Editing a minibinder against a WapI family immunity protein

A tyrosine sat at the end of a target strand, its ring and hydroxyl available to a partner, in a site that also held a tryptophan and several loops. The target was a WapI family immunity protein from Burkholderiales, possibly one domain of it, and the binder was a 63-residue minibinder. All structures and binding effects here were computed, not measured, and may be mistaken.

Target sequence: MTIGTSRVRLHSGLRFSDHDCFLEVDGSVEDDPSLQSCGDARLIVRIQSNGYSGQATAWVHGEDLLRFREELASLNASLRGKAGLSSMSPGVLAIEVLSVSSRGHVAVQGSIGGQLYGENAMFWHSVSFGFEFEQSQLEQATRASWLQGDAA

Starting binder: MKKYQLGPVILYVEDFNSTRPGLLTIKVEFPNGDILTEKKFLRKLPDGNIELADGFKIAKLIQ

In silico complex, binder last:
Amino acid sequence: MTIGTSRVRLHSGLRFSDHDCFLEVDGSVEDDPSLQSCGDARLIVRIQSNGYSGQATAWVHGEDLLRFREELASLNASLRGKAGLSSMSPGVLAIEVLSVSSRGHVAVQGSIGGQLYGENAMFWHSVSFGFEFEQSQLEQATRASWLQGDAA
Amino acid sequence: MKKYQLGPVILYVEDFNSTRPGLLTIKVEFPNGDILTEKKFLRKLPDGNIELADGFKIAKLIQ
Repeated sequence: MTIGTSRVRLHSGLRFSDHDCFLEVDGSVEDDPSLQSCGDARLIVRIQSNGYSGQATAWVHGEDLLRFREELASLNASLRGKAGLSSMSPGVLAIEVLSVSSRGHVAVQGSIGGQLYGENAMFWHSVSFGFEFEQSQLEQATRASWLQGDAA
Repeated sequence: MKKYQLGPVILYVEDFNSTRPGLLTIKVEFPNGDILTEKKFLRKLPDGNIELADGFKIAKLIQ
């Protein structure tokens, strides 16, 4: 990890990287029990993969967040299976972390997207990504602050 | 039905009170008068504005 004001995130997020490719997911879980959104998460996702890059922001359902937490923990423990997370809005965020061999190799893949309203038309933009990464990164990823909320 | 400004377009949204993002059918009016019907996840904010769940975009109430 590089320490410095321009290179280190100041918050505890999920990150996978390999060479020049990366996926970063920062977020917060709504934890106010008086709100109907309690348990849902707001995510900011940044990617760079094979010359493509982008950012998306999206809500995810709390039940999907809990399932992703469980699936990611299981993948970390066994190096088998997959962990998936998708946004409430279709096409805005889809992430899959998965085993890609019987020998413990893992990868992350998915897509981000967003809509732009112009003066006379609407446009959809999207970027797909995917890369293998060193399996030791799974342990740190399971400790992302937005995955460690009270939604036991 | 209420109107909200989002950048160059006006959103027409039926009354709702949910602060959790929910799927609503809306109409989007472009400056040239064309109207598009969409389904979007929206939530009501405390100030009466709405937030689109994708991109955290805020549409401001016009009435």

The tyrosine was target Y117 and the tryptophan was target W59. Each step edited the binder and was compared with the baseline, the best design up to that point.

Step 1. The short version for G55S: likely little change in binding. Binder loop residue G55 had hydrogen-bonded to target T57. Serine kept a bond from its backbone but lost the backbone-to-backbone pairing, and binder D54 and K57 also lost contacts. These losses apparently mattered little, and the baseline stayed.

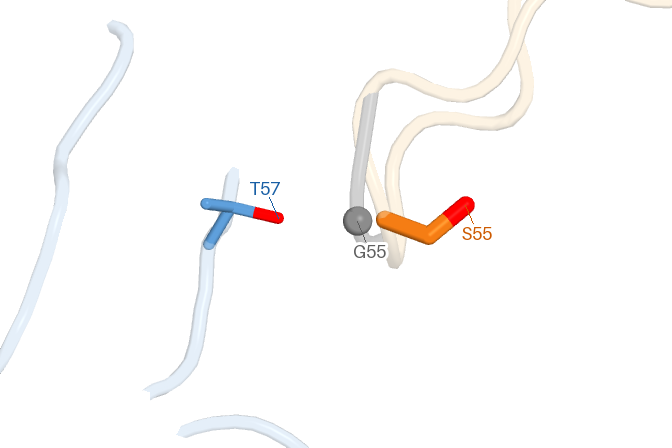
G55S beside target T57, with the old side chain gray, the new one orange and target residues blue. The close-ups each come from a single predicted structure, whose polar contacts are dashed; the description keeps to bonds found in a majority of the models.

Step 2. F30T/E38N/E51D/K57Q was predicted to be very unfavorable for binding. The variant could not be placed reliably on the target. In the baseline, binder F30 had rested against target N120 and A121, E38 had hydrogen-bonded to target Q115 and Y117, E51 had paired with target R42, and K57 had reached the target Q115 backbone. Shortening all four side chains may have left these partners out of reach. The edits were dropped.

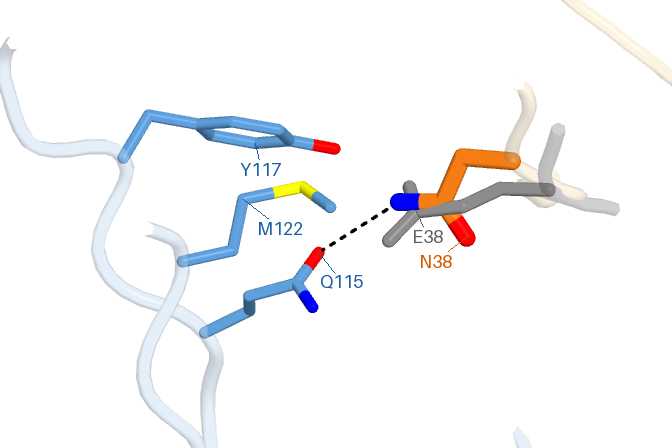
E38N with target Q115, Y117 and M122.

Step 3. Here is what R20K/P21F/F56W did to this binder: it raised predicted affinity. In the binder's loops, K20 kept contact with target Q36 but gave up arginine's salt bridges to target D40 and E63. F21 offered an aromatic face to target W59 and M88, where proline had been, while W56 touched target R42 and T57 but left A58 and W59. Binder R43 escaped the like charge of target R42 and paired with target E30, though binder E51 lost its salt bridge. The new ring or the relieved repulsion could explain the gain, but no edit was isolated. This became the baseline.

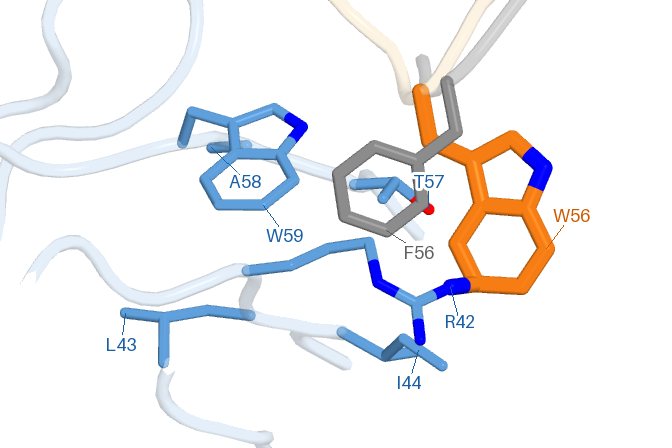
F56W with target R42, L43, I44, T57, A58 and W59.

Step 4. When F30W was introduced into the baseline, modelled binding weakened. On binder strand 3, phenylalanine had lain against target Y117, E119, N120 and A121. Tryptophan reached target M122 but lost E119 and N120, and binder V28, N32 and E38 each gave up a contact. The larger ring probably crowded a patch that fitted phenylalanine, so F30 stayed.

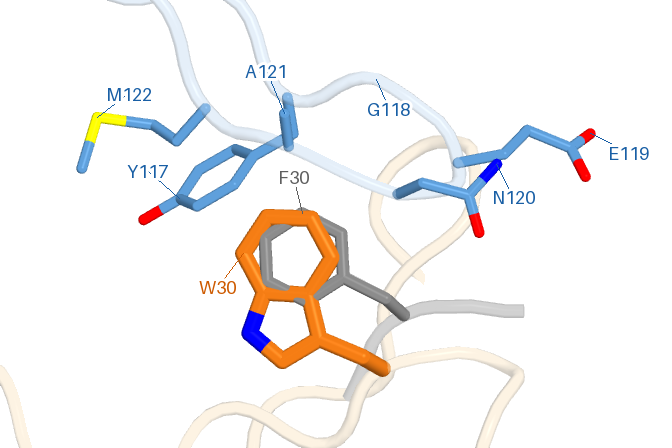
F30W with target Y117 through M122.

Step 5. If S18D/F21W/E51T/D54E was applied, binding was expected to go down. Binder D18 lost serine's hydrogen bond to target Q36, and T51, on strand 5, lacked glutamate's hold on target W59. W21 still met target W59 and M88, while E54 traded a bond to target S89 for contacts with V92 and Q115. Binder T19 also released target Q36, suggesting a loosened loop. None of the edits was kept.

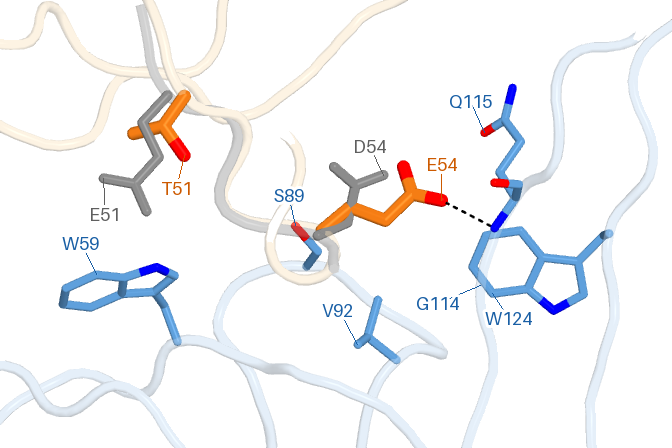
D54E and E51T with target W59, S89, V92, G114, Q115 and W124.

Step 6. The short version for S18T/K20E/F21E/L36M: likely much worse binding. No dependable binding arrangement emerged. Binder S18 and K20 had engaged target Q36, and strand residue L36 had only grazed target M122. Glutamate at 21 replaced a ring against target W59 and M88, and glutamate at 20 risked repulsion from target D40. Either could have hurt, and the baseline stood.

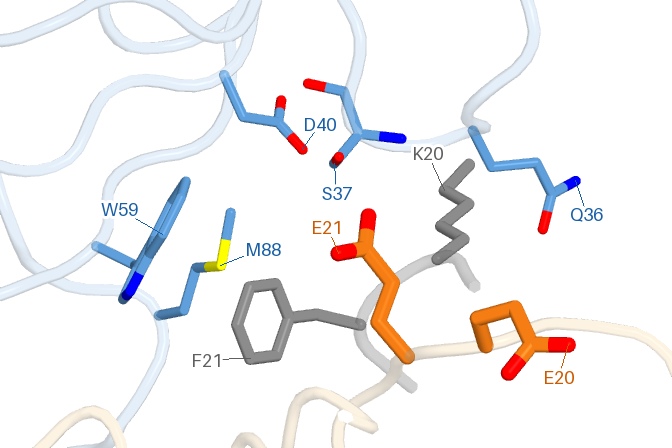
F21E and K20E with target Q36, S37, D40, W59 and M88.

Step 7. S18T/K20T/F30S/G55A was computed to be strongly unfavorable, leaving the binder's position uncertain. The edits altered binder residues that had met target Q36 and T57, and removed the F30 ring from beside target Y117. That ring was a plausible loss, since serine covers little surface, but blame could not be assigned. The variant was discarded.

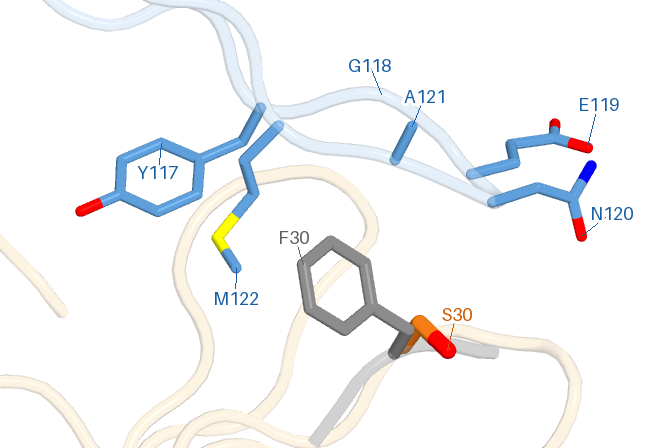
F30S with target Y117 through M122.

Step 8. Here is what V9H did: it raised predicted affinity. On binder strand 2, valine had simply leaned against target Y117. Histidine kept that contact and added a hydrogen bond to the target G118 backbone, which a hydrocarbon side chain cannot make. Binder K40 also gained a bond to target Y117, while L6 and P8 lost contacts. A ring that could both pack and hydrogen-bond seemed to suit this spot, and H9 joined the baseline.

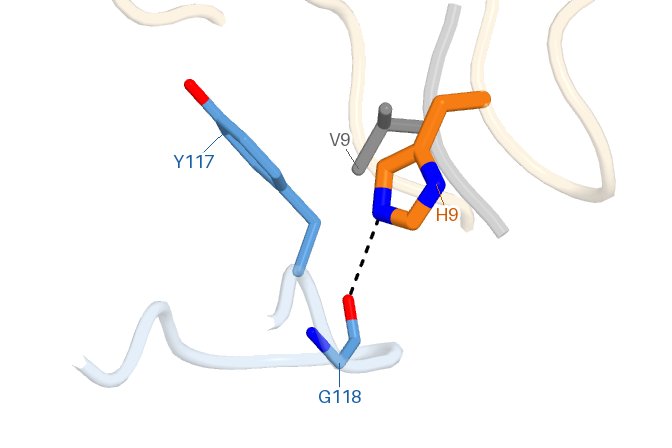
V9H with target Y117 and G118.

Step 9. When P8K/L24T/F41Y/K57G was introduced, modelled binding improved. Binder loop residue P8 had no lasting contact by then, whereas K8 formed a salt bridge with target E119. Y41, on strand 4, met target M88 as phenylalanine had. Position 24 stayed off the interface, and G57 gave up only faint contacts. Binder W56 moved from target R42 and T57 to Y117, binder E38 bonded to that tyrosine, and binder N32 paired backbones with target E119. This tighter grip around the tyrosine probably helped, and all four edits were carried forward together.

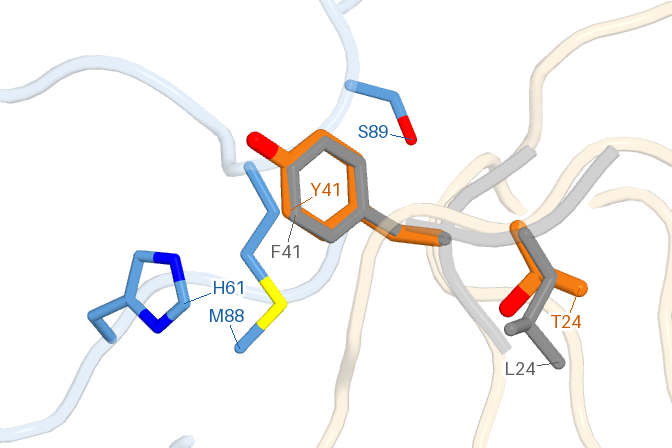
F41Y and L24T with target H61, M88 and S89.

Step 10. If H9V was applied, binding was expected to fall. Valine still touched target Y117, but the hydrogen bond to the target G118 backbone disappeared. With nothing else changing, this reversal supported that bond as the reason histidine had helped. H9 stayed.

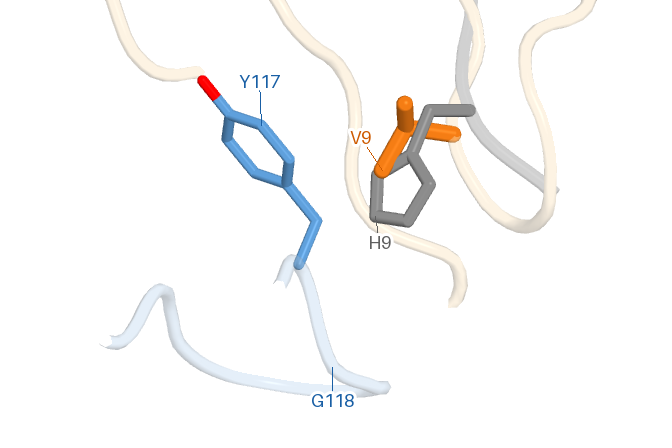
H9V with target Y117 and G118.

Step 11. The short version for H9V/S18G/E38A: likely far worse binding. Beyond the bond to target G118, the binder lost the S18 bond to target Q36, the E38 bond to target Y117 and the N32 backbone pairing with target E119. The drop exceeded that of H9V alone, implying that S18, E38 or both contributed. The baseline was unchanged.

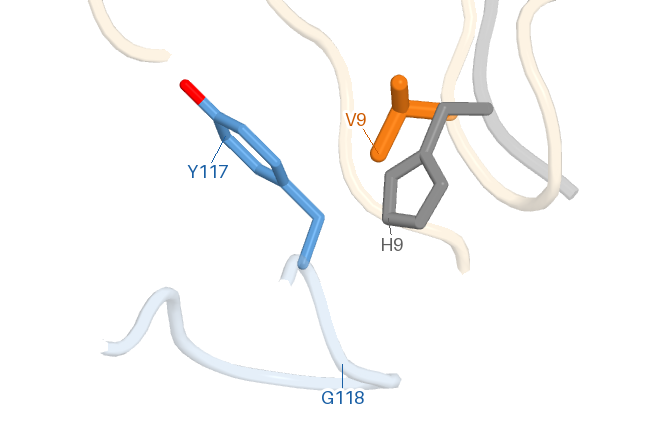
H9V with target Y117 and G118.

Step 12. F30N/N32D/E38L/E51M was predicted to be highly unfavorable, and no trustworthy complex was obtained. Binder F30 and N32 had gripped the target loop around N120, while E38 and E51 had hydrogen-bonded to target Y117 and W59. Leucine and methionine are poor substitutes for such polar partners, and D32 may have been repelled by target E119. The edits were set aside.

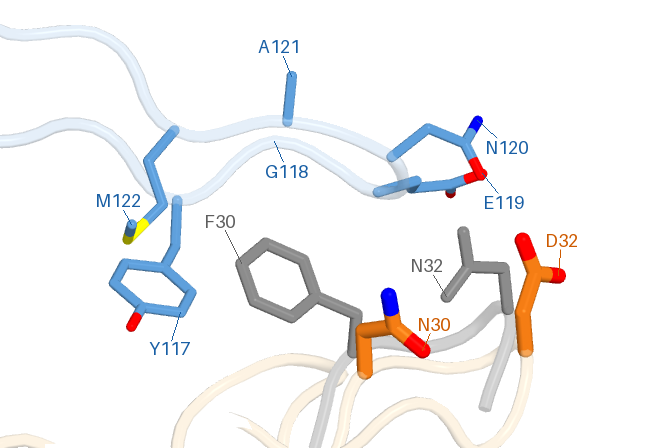
F30N and N32D with target Y117 through M122.

Step 13. Here is what F30T/P31N/N32K did: it lowered predicted affinity. Binder T30 only brushed target E119, where phenylalanine had spanned target Y117 to M122. N31 kept proline's contact with target E119, but K32 lost asparagine's hydrogen bonds to target E119 and N120. A positive charge near the glutamate apparently could not replace a close fit, and the baseline held.

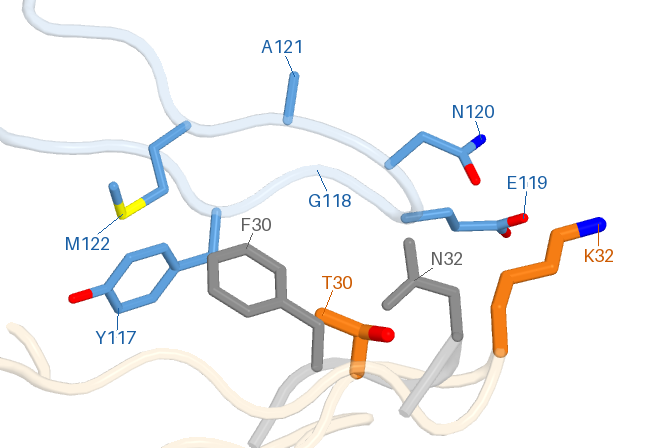
F30T and N32K with target Y117 through M122.

Step 14. When S18E/K20Q/F21E/N32A was introduced, modelled binding weakened sharply, with no credible placement on the target. Binder S18 and K20 had touched target Q36, F21 had covered target S37, W59 and M88, and N32 had bonded to target N120. As in step 6, a charge replaced the ring at 21, though again amid other changes. Nothing was kept.

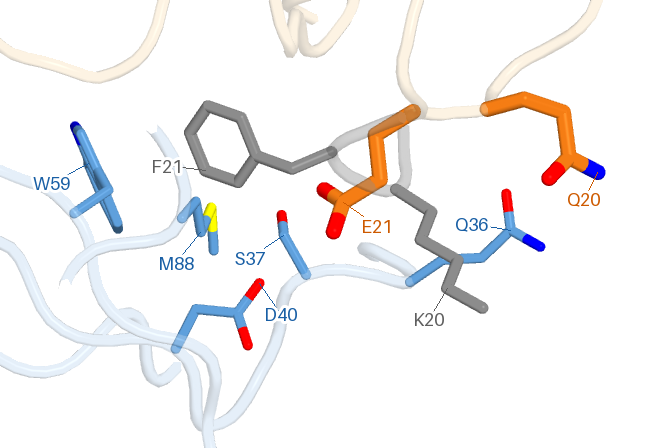
F21E and K20Q, laid onto the earlier design's pose, with target Q36, S37, D40, W59 and M88.

Step 15. If N17T/F21P/W56F/G57K was applied, binding was expected to drop steeply. Three edits restored starting residues, and binder position 17 made no steady contact either way. P21 kept target W59 and M88 but lost S37, as did the binder T19 backbone. F56 left target Y117 for the stretch from T57 to W59 and for R42, while K57 regained the target Q115 backbone. The recovered contacts seemed worth less than the lost ones, so the baseline remained.

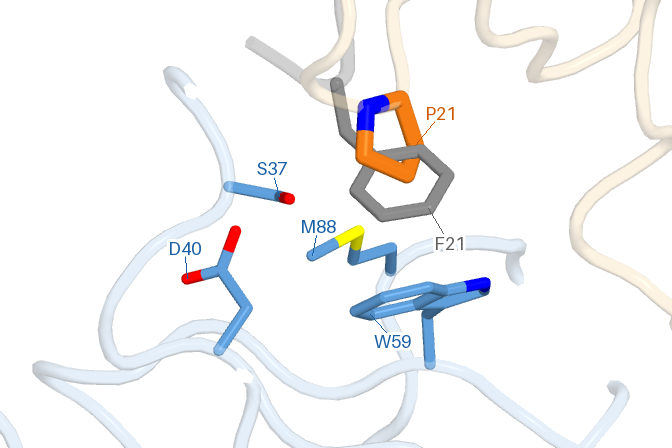
F21P with target S37, D40, W59 and M88.

Step 16. The short version for K8R: likely no real change in binding. Arginine kept lysine's salt bridge to target E119, and binder E38 picked up a contact with target M122. Either positive side chain appeared to serve in this loop, and K8 stayed.

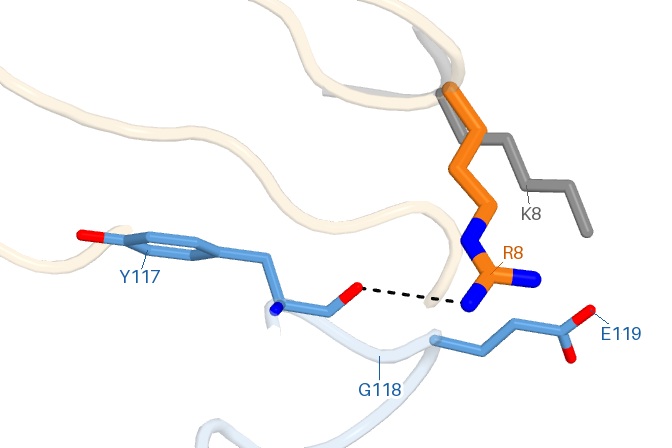
K8R with target Y117, G118 and E119.

The best design came from step 9 and carried P8K/V9H/R20K/P21F/L24T/F41Y/F56W/K57G. It was predicted to bind far better than the start, with a confidently modelled interface.

Final binder: MKKYQLGKHILYVEDFNSTKFGLTTIKVEFPNGDILTEKKYLRKLPDGNIELADGWGIAKLIQ

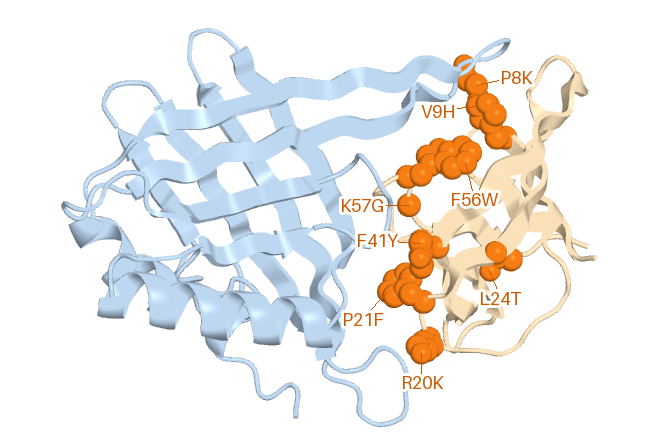
The final complex, with the target pale blue, the binder pale orange and side chains that differ from the start as orange spheres.

The predictions favored a binder that surrounded target Y117 and gripped the following loop. Single edits gave the clearest guidance: histidine over valine at binder position 9, to reach the target G118 backbone, and phenylalanine over tryptophan at 30. Lysine or arginine at 8 could pair with target E119. Combined edits gave less certain support to N32 against that loop, and to E38 and W56 against the tyrosine.

Around target W59 and M88, the favored design offered aromatic rings at binder positions 21 and 41, a hydrogen-bonding E51, and R43 paired with target E30. Binder S18 and the T19 backbone held the target's Q36 loop. The predictions disfavored variants with small polar residues at 30, acidic residues at 18, 20 or 21, or replacements for the glutamates at 38 and 51, although those edits were only ever tested alongside others.